Researcher: The target is cytochrome b562 from Roseobacteraceae: MKHSVKILTTAMAIVLGCLTQAKAEEGVSHYEALPSETLAEAVENFVTYNNKVQEVLARETLSVADMEEIHQFTYTLETALAKINEELGALPVVLEEVHLASESDNPARLRAVAEVYLEQAEVLDR

The starting design is a nanobody: QVQLQESGGGLVQAGGSLRLSCAVSGITVSDARLYWYRQAPGKQRELVAIISRRGGAFYADSAKGRFTISRDNTKNTVYLQMDNLKPEDTAVYYCNAYFDGRRYWGQGTQVTVSS

A model of the two together, with the target as the first chain:
Amino acid sequence: MKHSVKILTTAMAIVLGCLTQAKAEEGVSHYEALPSETLAEAVENFVTYNNKVQEVLARETLSVADMEEIHQFTYTLETALAKINEELGALPVVLEEVHLASESDNPARLRAVAEVYLEQAEVLDR
Amino acid sequence: QVQLQESGGGLVQAGGSLRLSCAVSGITVSDARLYWYRQAPGKQRELVAIISRRGGAFYADSAKGRFTISRDNTKNTVYLQMDNLKPEDTAVYYCNAYFDGRRYWGQGTQVTVSS
């Protein structure tokens, strides 16, 4: 039991150390995390990598290697989700301003913020 | 290559004013959606203002009535006029442009408002 714990701890430390070192030295080179530079790329990566997680979870057991696969997938998922939030984040607050302006007696205000809202919403156009 | 360079930040007393500038190269500001964001220490970056391609503007609640976003198409520059500044406005301010499906960030400019 003590030998098994030491071996697992040593292996995990070496793997974590190697991964950390590789990231520091190369930036993007050794881990194949996909960038998400547009909303379309982010949505595609998000769906694709969630499917990859489902495939690993469908295995009868989860080995340490299987858990590490999921760990690596989360880097692409985090980047994709951050991009989705970045591109969609303004919509609720701008739409609320449209709602409030529609209840006002200021047509110029409504026209101005509705123009912004509709322009922001174009990121969802396909 | 698209570049956004902010300037005009600094130290100002509460109640004072600053005008931030964002010089844009590589894209035309009249064709882009333009934003100001800010990030205070220990906080997430937050939206401050948007100017649409047609000139409509949106302001976050914290900025309404005090800040004005504008652009000068001749100078290819975006501005944020900040009036009646408060200590809570202390942050790094970022210019952002969305053009042709891509988003571009400036490096930021520090605004510090003392009481």
């Amino acid at each position: 039991m003590k030998h098994s714990v030491k071996i697992l701890t040593t292996a995990m430390a070496i793997v974590l150390g190697c991964l950390t070192q590789a990231k520091a030295e190369e930036g993007v080179s050794h881990y194949e995390a996909l960038p998400s530079e547009t909303l379309a790329e982010a949505v595609e990566n998000f769906v694709t990598y969630n499917n990859k997680v489902q495939e690993v979870l469908a295995r009868e057991t989860l080995s340490v290697a299987d858990m590490e696969e999921i760990h690596q997938f989360t880097y692409t998922l985090e980047t994709a989700l951050a991009k989705i939030n970045e591109e969609l984040g303004a919509l609720p607050v701008v739409l609320e301003e449209v709602h409030l302006a529609s209840e006002s007696d200021n047509p110029a205000r409504l026209r101005a913020v509705a123009e912004v809202y509709l322009e922001q919403a174009e990121v969802l156009d396909r | 290559q698209v570049q956004l360079q902010e300037s005009g930040g600094g130290l100002v007393q509460a109640g004072g004013s600053l005008r931030l500038s964002c010089a844009v190269s590589g894209i035309t500001v009249s064709d882009a959606r333009l934003y100001w964001y800010r990030q205070a220490p220990g906080k997430q970056r937050e939206l401050v203002a948007i100017i649409s391609r047609r000139g409509g503007a949106f302001y976050a609640d914290s900025a309404k009535g005090r800040f004005t976003i504008s652009r000068d198409n001749t100078k290819n520059t975006v501005y944020l006029q900040m009036d009646n500044l408060k200590p809570e406005d202390t942050a790094v301010y970022y210019c952002n442009a969305y053009f042709d499906g891509r988003r571009y960030w400036g490096q930021g400019t520090q605004v510090t408002v003392s009481s």

Numbering each chain sequentially, without an antibody scheme, how does it sit?

Modeller: The structures and binding effects here are all computed, not measured. The nanobody lies against glutamate-rich helices. Its R33 in CDR1 forms a salt bridge with target E122, and its R53 in CDR2 with target E119 and E122. Binder Y35 hydrogen-bonds to target Q120, while binder I50 and F58 cover a hydrophobic patch of target V93, V94 and V116. In CDR3, Y98 meets target V123, R102 pairs with target E37, and R103 with target E86 and E87.

Researcher: Call the best design so far the parent sequence. Is its R54Q mutant predicted to be the better binder?

Modeller: No, predicted comparable, so the parent sequence stays. In CDR2, arginine only grazes target E115, and glutamine rests against it. The positive charge seems dispensable here.

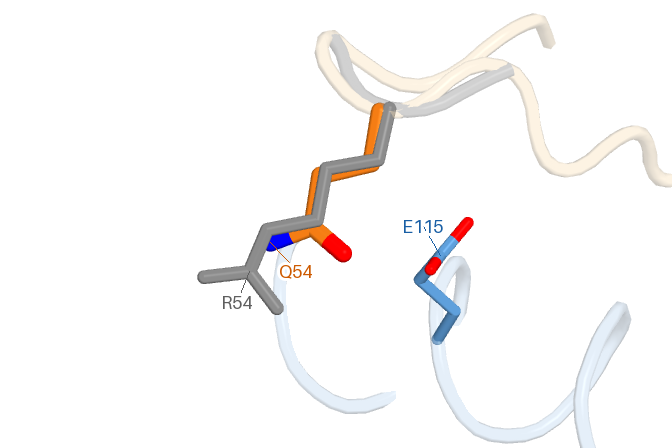
R54Q beside target E115, with the old side chain gray, the new one orange and the target blue. Here and below, any dashes link polar atoms that lie close in one sampled model; only those that persist from model to model count as bonds in the text.

Researcher: Tell me what R33L, I50K and F58I together do to affinity.

Modeller: They lower predicted affinity sharply, and the mutant cannot be placed reliably. Leucine cannot keep R33's salt bridge to target E122, lysine brings charge toward target V116, and isoleucine replaces the ring covering target V93 and V94. Any of these could contribute.

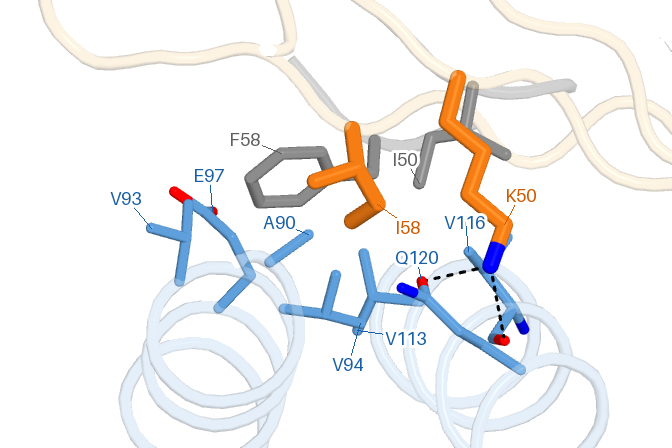
F58I and I50K, with target V93, V94, E97, V116 and Q120.

Researcher: Would R102Y likely compromise the binder's hold?

Modeller: Unlikely; the hold is predicted to tighten, and this becomes the parent sequence. CDR3 trades a salt bridge with target E37 for a tyrosine lying against target loop residues E37 and T38. Binder W105 also gains a hydrogen bond to target E86. A broad ring may suit this loop better than a flexible, charged chain.

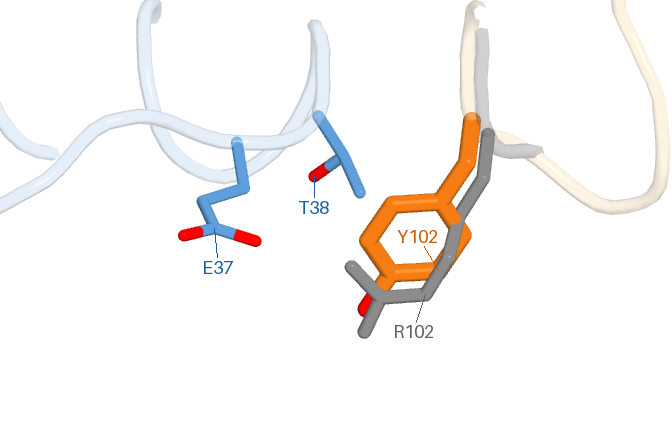
R102Y beside target E37 and T38.

Researcher: Is the mutant with Y35H and G56N predicted to bind more strongly?

Modeller: Yes, it is predicted stronger, and both substitutions carry forward. Histidine keeps the hydrogen bond to target Q120 but loses tyrosine's packing. In CDR2, G56 bonded to target E115 through its backbone; asparagine also bonds there and reaches target A112. Binder L47, R103 and W105 gain packing against target A90, E87 and E86 respectively, while binder S52 leaves target V116. Neither substitution can be credited alone.

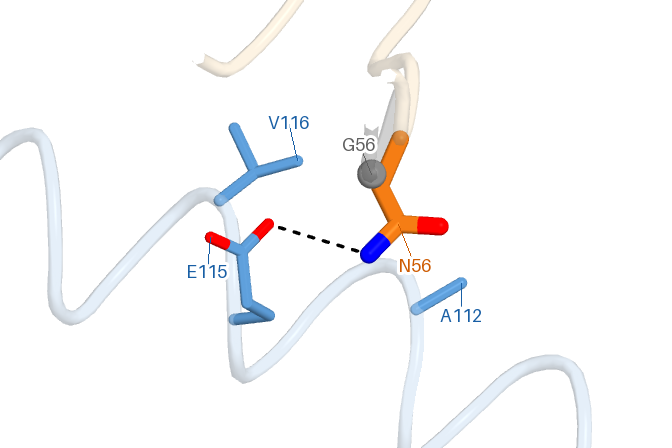
G56N with target A112, E115 and V116.

Researcher: Is binding preserved with S52Y, R53Y and N56T?

Modeller: No, predicted binding is greatly reduced, with no dependable arrangement. In the parent sequence, S52 and N56 hydrogen-bond to target E115, and R53 pairs with target E119 and E122. Crowding at 52 and lost charge at 53 are plausible causes, though threonine may also matter.

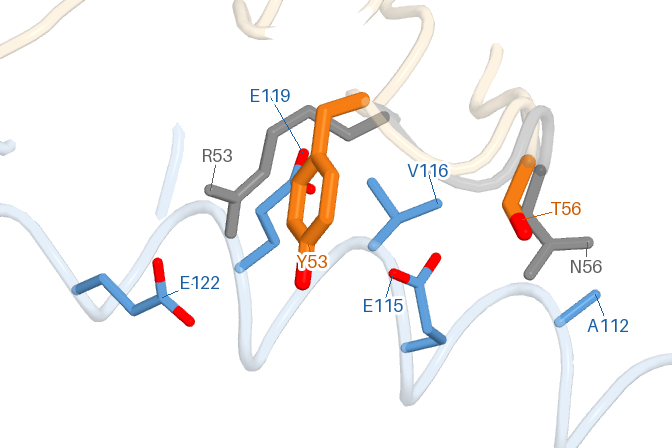
R53Y and N56T laid onto the earlier pose, with target A112, E115, E119 and E122.

Researcher: Do H35I, R54L and Y102K strengthen the hold?

Modeller: No, modelled binding gets much weaker. Isoleucine cannot make histidine's hydrogen bond to target Q120, and lysine finds no lasting contact where tyrosine covered target E37 and T38. Leucine rests against target E115 as arginine does, so the other substitutions look more suspect.

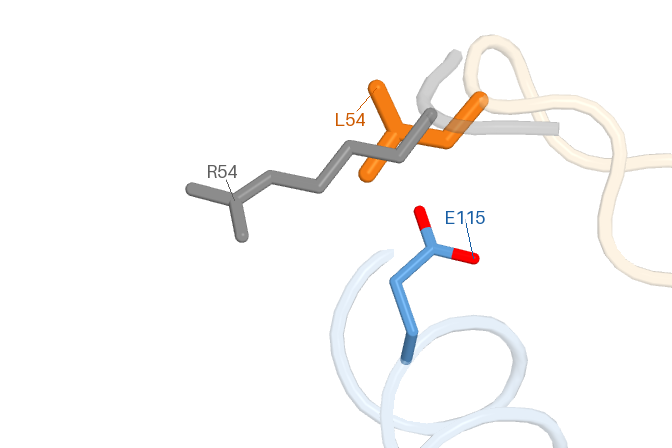
R54L beside target E115.

Researcher: Is the S52D mutant predicted to be the better binder?

Modeller: No, predicted far worse, and its placement becomes uncertain. Serine's small hydroxyl hydrogen-bonds to target E115. Aspartate would put a negative charge beside that glutamate and near target E119, probably turning attraction into repulsion.

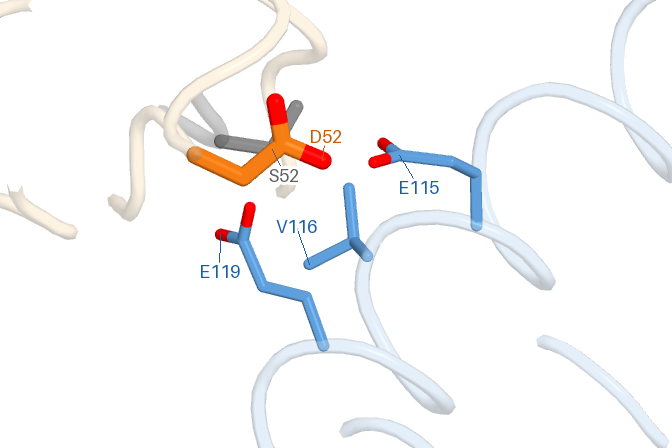
S52D laid onto the earlier pose, with target E115, V116 and E119.

Researcher: Tell me what I50V, R54I and N56D do to affinity.

Modeller: They lower it greatly in the prediction, leaving no trustworthy complex. Valine shortens the side chain touching target V116 and Q120. Meanwhile, CDR2 loses a positive charge beside target E115 and gains a negative one where asparagine bonded to it. Looser packing and repulsion could both contribute.

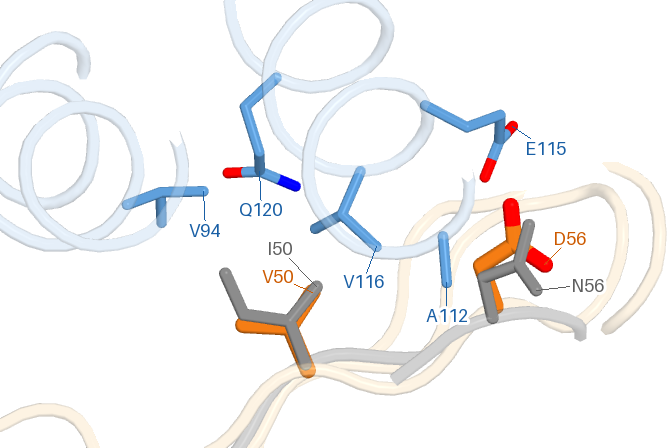
N56D and I50V laid onto the earlier pose, with target A112, E115, V116 and Q120.

Researcher: Would R53H with Y102E likely compromise the hold?

Modeller: Yes, it is expected to weaken. H53 keeps the backbone hydrogen bond and packing with target E119, but the salt bridges to target E119 and E122 disappear, consistent with a shorter, mostly neutral side chain. At binder position 102, glutamate only brushes target T38, giving up tyrosine's coverage of the loop.

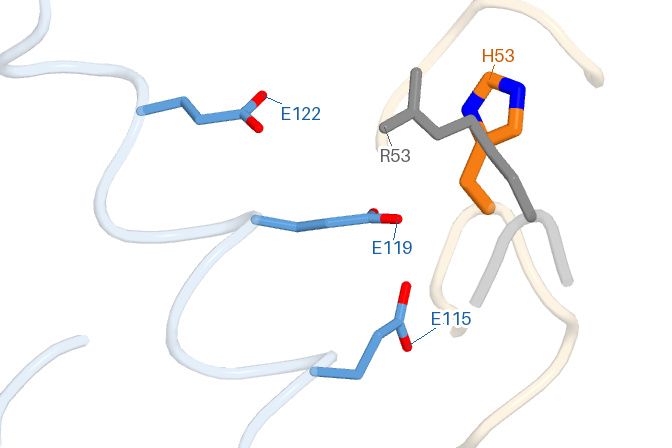
R53H with target E115, E119 and E122.

Researcher: Is the mutant with I50R, S52G and Y102N predicted to bind more strongly?

Modeller: No, it is predicted to bind far more weakly, with no settled orientation. Arginine brings bulk and charge where isoleucine met target V116, glycine lacks the hydroxyl for target E115, and asparagine removes the ring from target E37 and T38. Their effects cannot be separated.

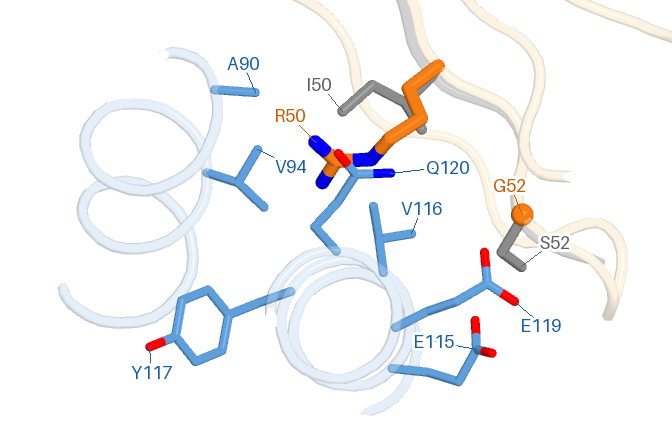
I50R and S52G laid onto the earlier pose, with target V94, E115, V116 and Q120.

Researcher: Is binding preserved with S52T and F58Y?

Modeller: No, predicted binding is reduced. Threonine keeps the hydrogen bond to target E115 and adds packing against target E115, V116 and E119. Tyrosine keeps phenylalanine's contacts with target V93, V94 and E97 and adds V116. The contacts do not explain the loss, though threonine's extra methyl may fit awkwardly.

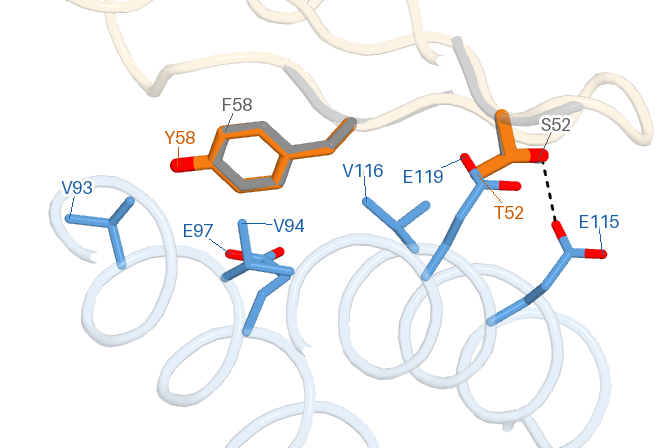
F58Y and S52T, the old binder laid onto the new pose, with target V93, V94, E97, E115 and V116.

Researcher: Do H35Y, F58Y and G101D strengthen the hold?

Modeller: Yes, they strengthen predicted binding, giving a new parent sequence. Y35 regains packing against target Q120 and keeps the hydrogen bond. Y58 covers the same target residues as phenylalanine. In CDR3, aspartate settles against target T38, which glycine only skimmed, and binder R33 gains a salt bridge to target E119. This mutant alone cannot apportion the gain.

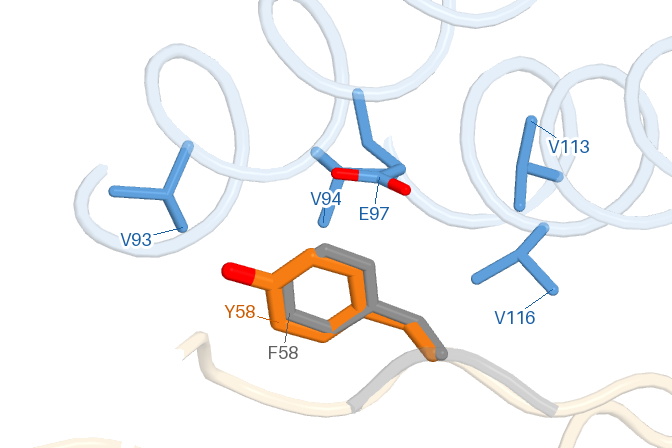
F58Y with target V93, V94, E97, V113 and V116.

Researcher: Is the mutant with S52N and Y102R predicted to be the better binder?

Modeller: No, predicted far worse. Asparagine loses serine's hydrogen bond to target E115, and arginine gives up tyrosine's loop contacts without recovering the original salt bridge to target E37. Binder I50 and R54 also lose packing against target Q120 and E115 respectively, suggesting that CDR2 shifts.

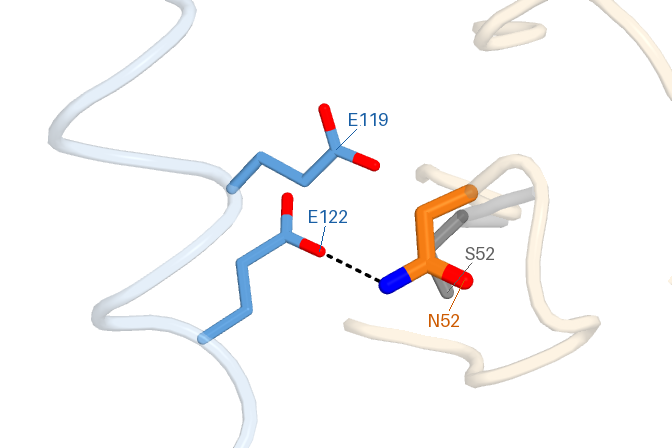
S52N, the old binder laid onto the new pose, with target E119 and E122.

Researcher: Tell me what D101G does to affinity.

Modeller: It lowers predicted affinity. Glycine again makes only glancing contact with target E37 and T38. This reversal isolates binder D101 as useful in the parent sequence, perhaps through its contact with target T38 or by restraining CDR3.

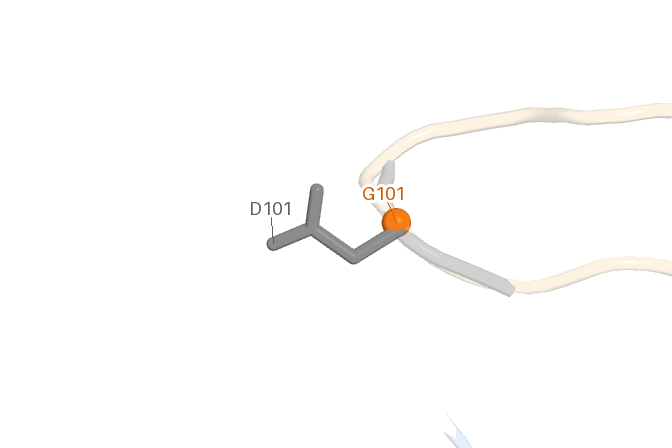
D101G, the old binder laid onto the new pose, with no target residue near enough to draw.

Researcher: Would R33K, D101H and R103N likely compromise the hold?

Modeller: Yes, severely in the prediction, which yields no convincing complex. Lysine keeps the charge but may not reproduce arginine's bonding to target E119 and E122. Histidine replaces the aspartate against target T38, and asparagine cannot keep R103's salt bridge to target E87. No single cause is isolated.

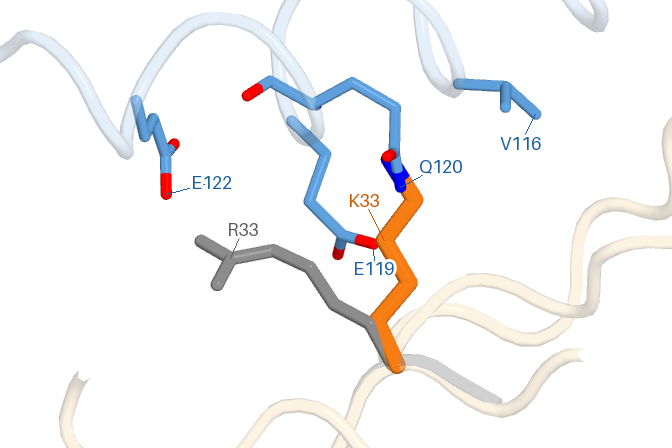
R33K laid onto the earlier pose, with target V116, E119, Q120 and E122.

Researcher: Is the mutant with D101Y and Y102L predicted to bind more strongly?

Modeller: No, it is predicted to bind much more weakly. Both new side chains hardly reach the target loop around T38, where the old ones sat closely. Binder R33 also loses its salt bridge to target E119, and binder L47 its contact with target A90. Hydrophobic bulk alone seems insufficient for this loop.

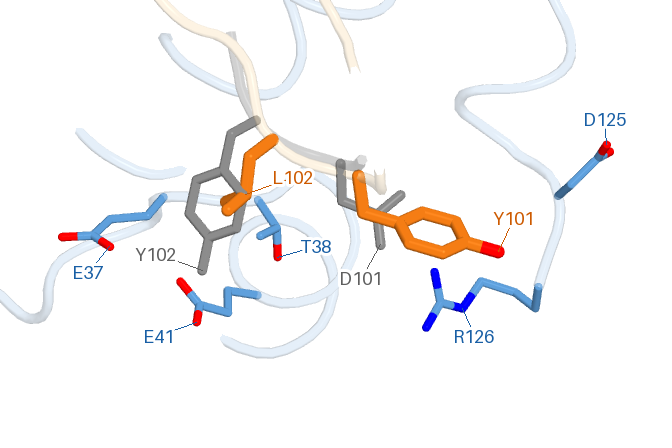
Y102L and D101Y with target E37, T38, E41, D125 and R126.

Researcher: Is binding preserved in the D101A mutant?

Modeller: No, predicted binding falls steeply, and the binder's position becomes unreliable. As with glycine, removing the aspartate that meets target T38 hurts, suggesting that its shape or polarity matters. The contacts do not explain why alanine costs more.

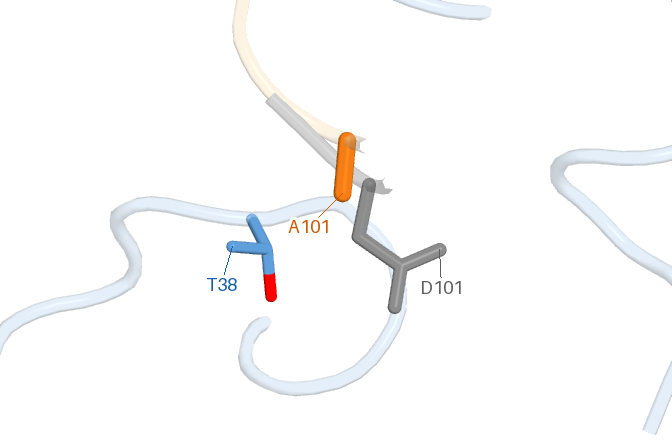
D101A beside target T38.

Researcher: Does A57L strengthen the hold?

Modeller: No, modelled binding stays roughly where it was, and the substitution is not kept. In CDR2, alanine scarcely meets target V116, while leucine's backbone hydrogen-bonds to target R109. Binder N56 gains packing against target E115, and binder W105 a hydrogen bond to target E86. Added contacts need not improve a design.

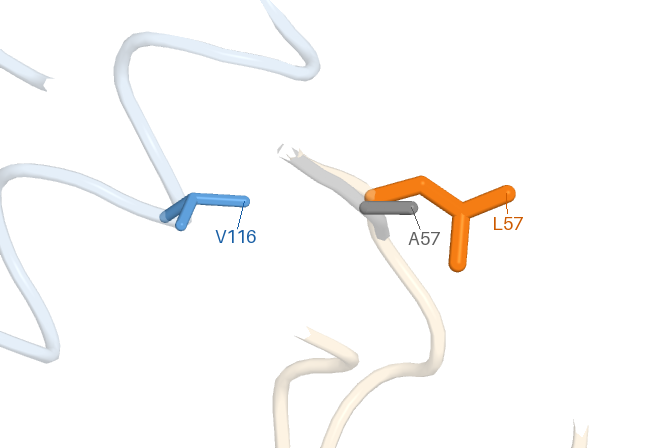
A57L beside target V116.

Researcher: Which design is best overall?

Modeller: The one carrying G56N, F58Y, G101D and R102Y, with position 35 back to tyrosine: QVQLQESGGGLVQAGGSLRLSCAVSGITVSDARLYWYRQAPGKQRELVAIISRRGNAYYADSAKGRFTISRDNTKNTVYLQMDNLKPEDTAVYYCNAYFDDYRYWGQGTQVTVSS

It is predicted to bind far better than the starting design, with a confidently modelled interface.

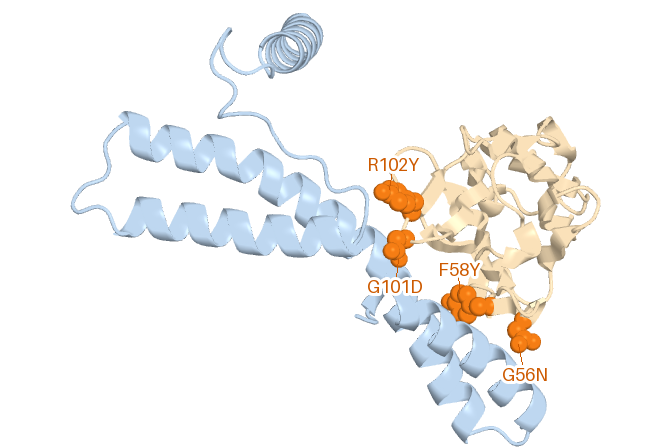
The whole final complex, target pale blue and binder pale orange, with side chains that differ from the start as orange spheres.

Researcher: What does this target want from a binder?

Modeller: The predictions favor arginines at binder positions 33 and 53, facing target E119 and E122, and at 103, facing target E87. They favor hydrophobic I50 and an aromatic ring at 58 over the target's valines, and a hydrogen-bonding ring at 35 for target Q120. Those preferences come from combined substitutions, so each is tentative. Beside target E115, they favor neutral hydrogen-bond donors: a small serine at binder position 52 and, less certainly, asparagine at 56. At the target's E37 and T38 loop, single substitutions support binder D101 and Y102. Binder positions 54 and 57 tolerate glutamine and leucine respectively.

The predictions argue against acid or extra bulk at binder position 52, charge at 50, removing the salt-bridging arginines at 33, 53 and 103, and replacing D101 or Y102. Even on this acidic target, they favor positive charge only where it fits locally.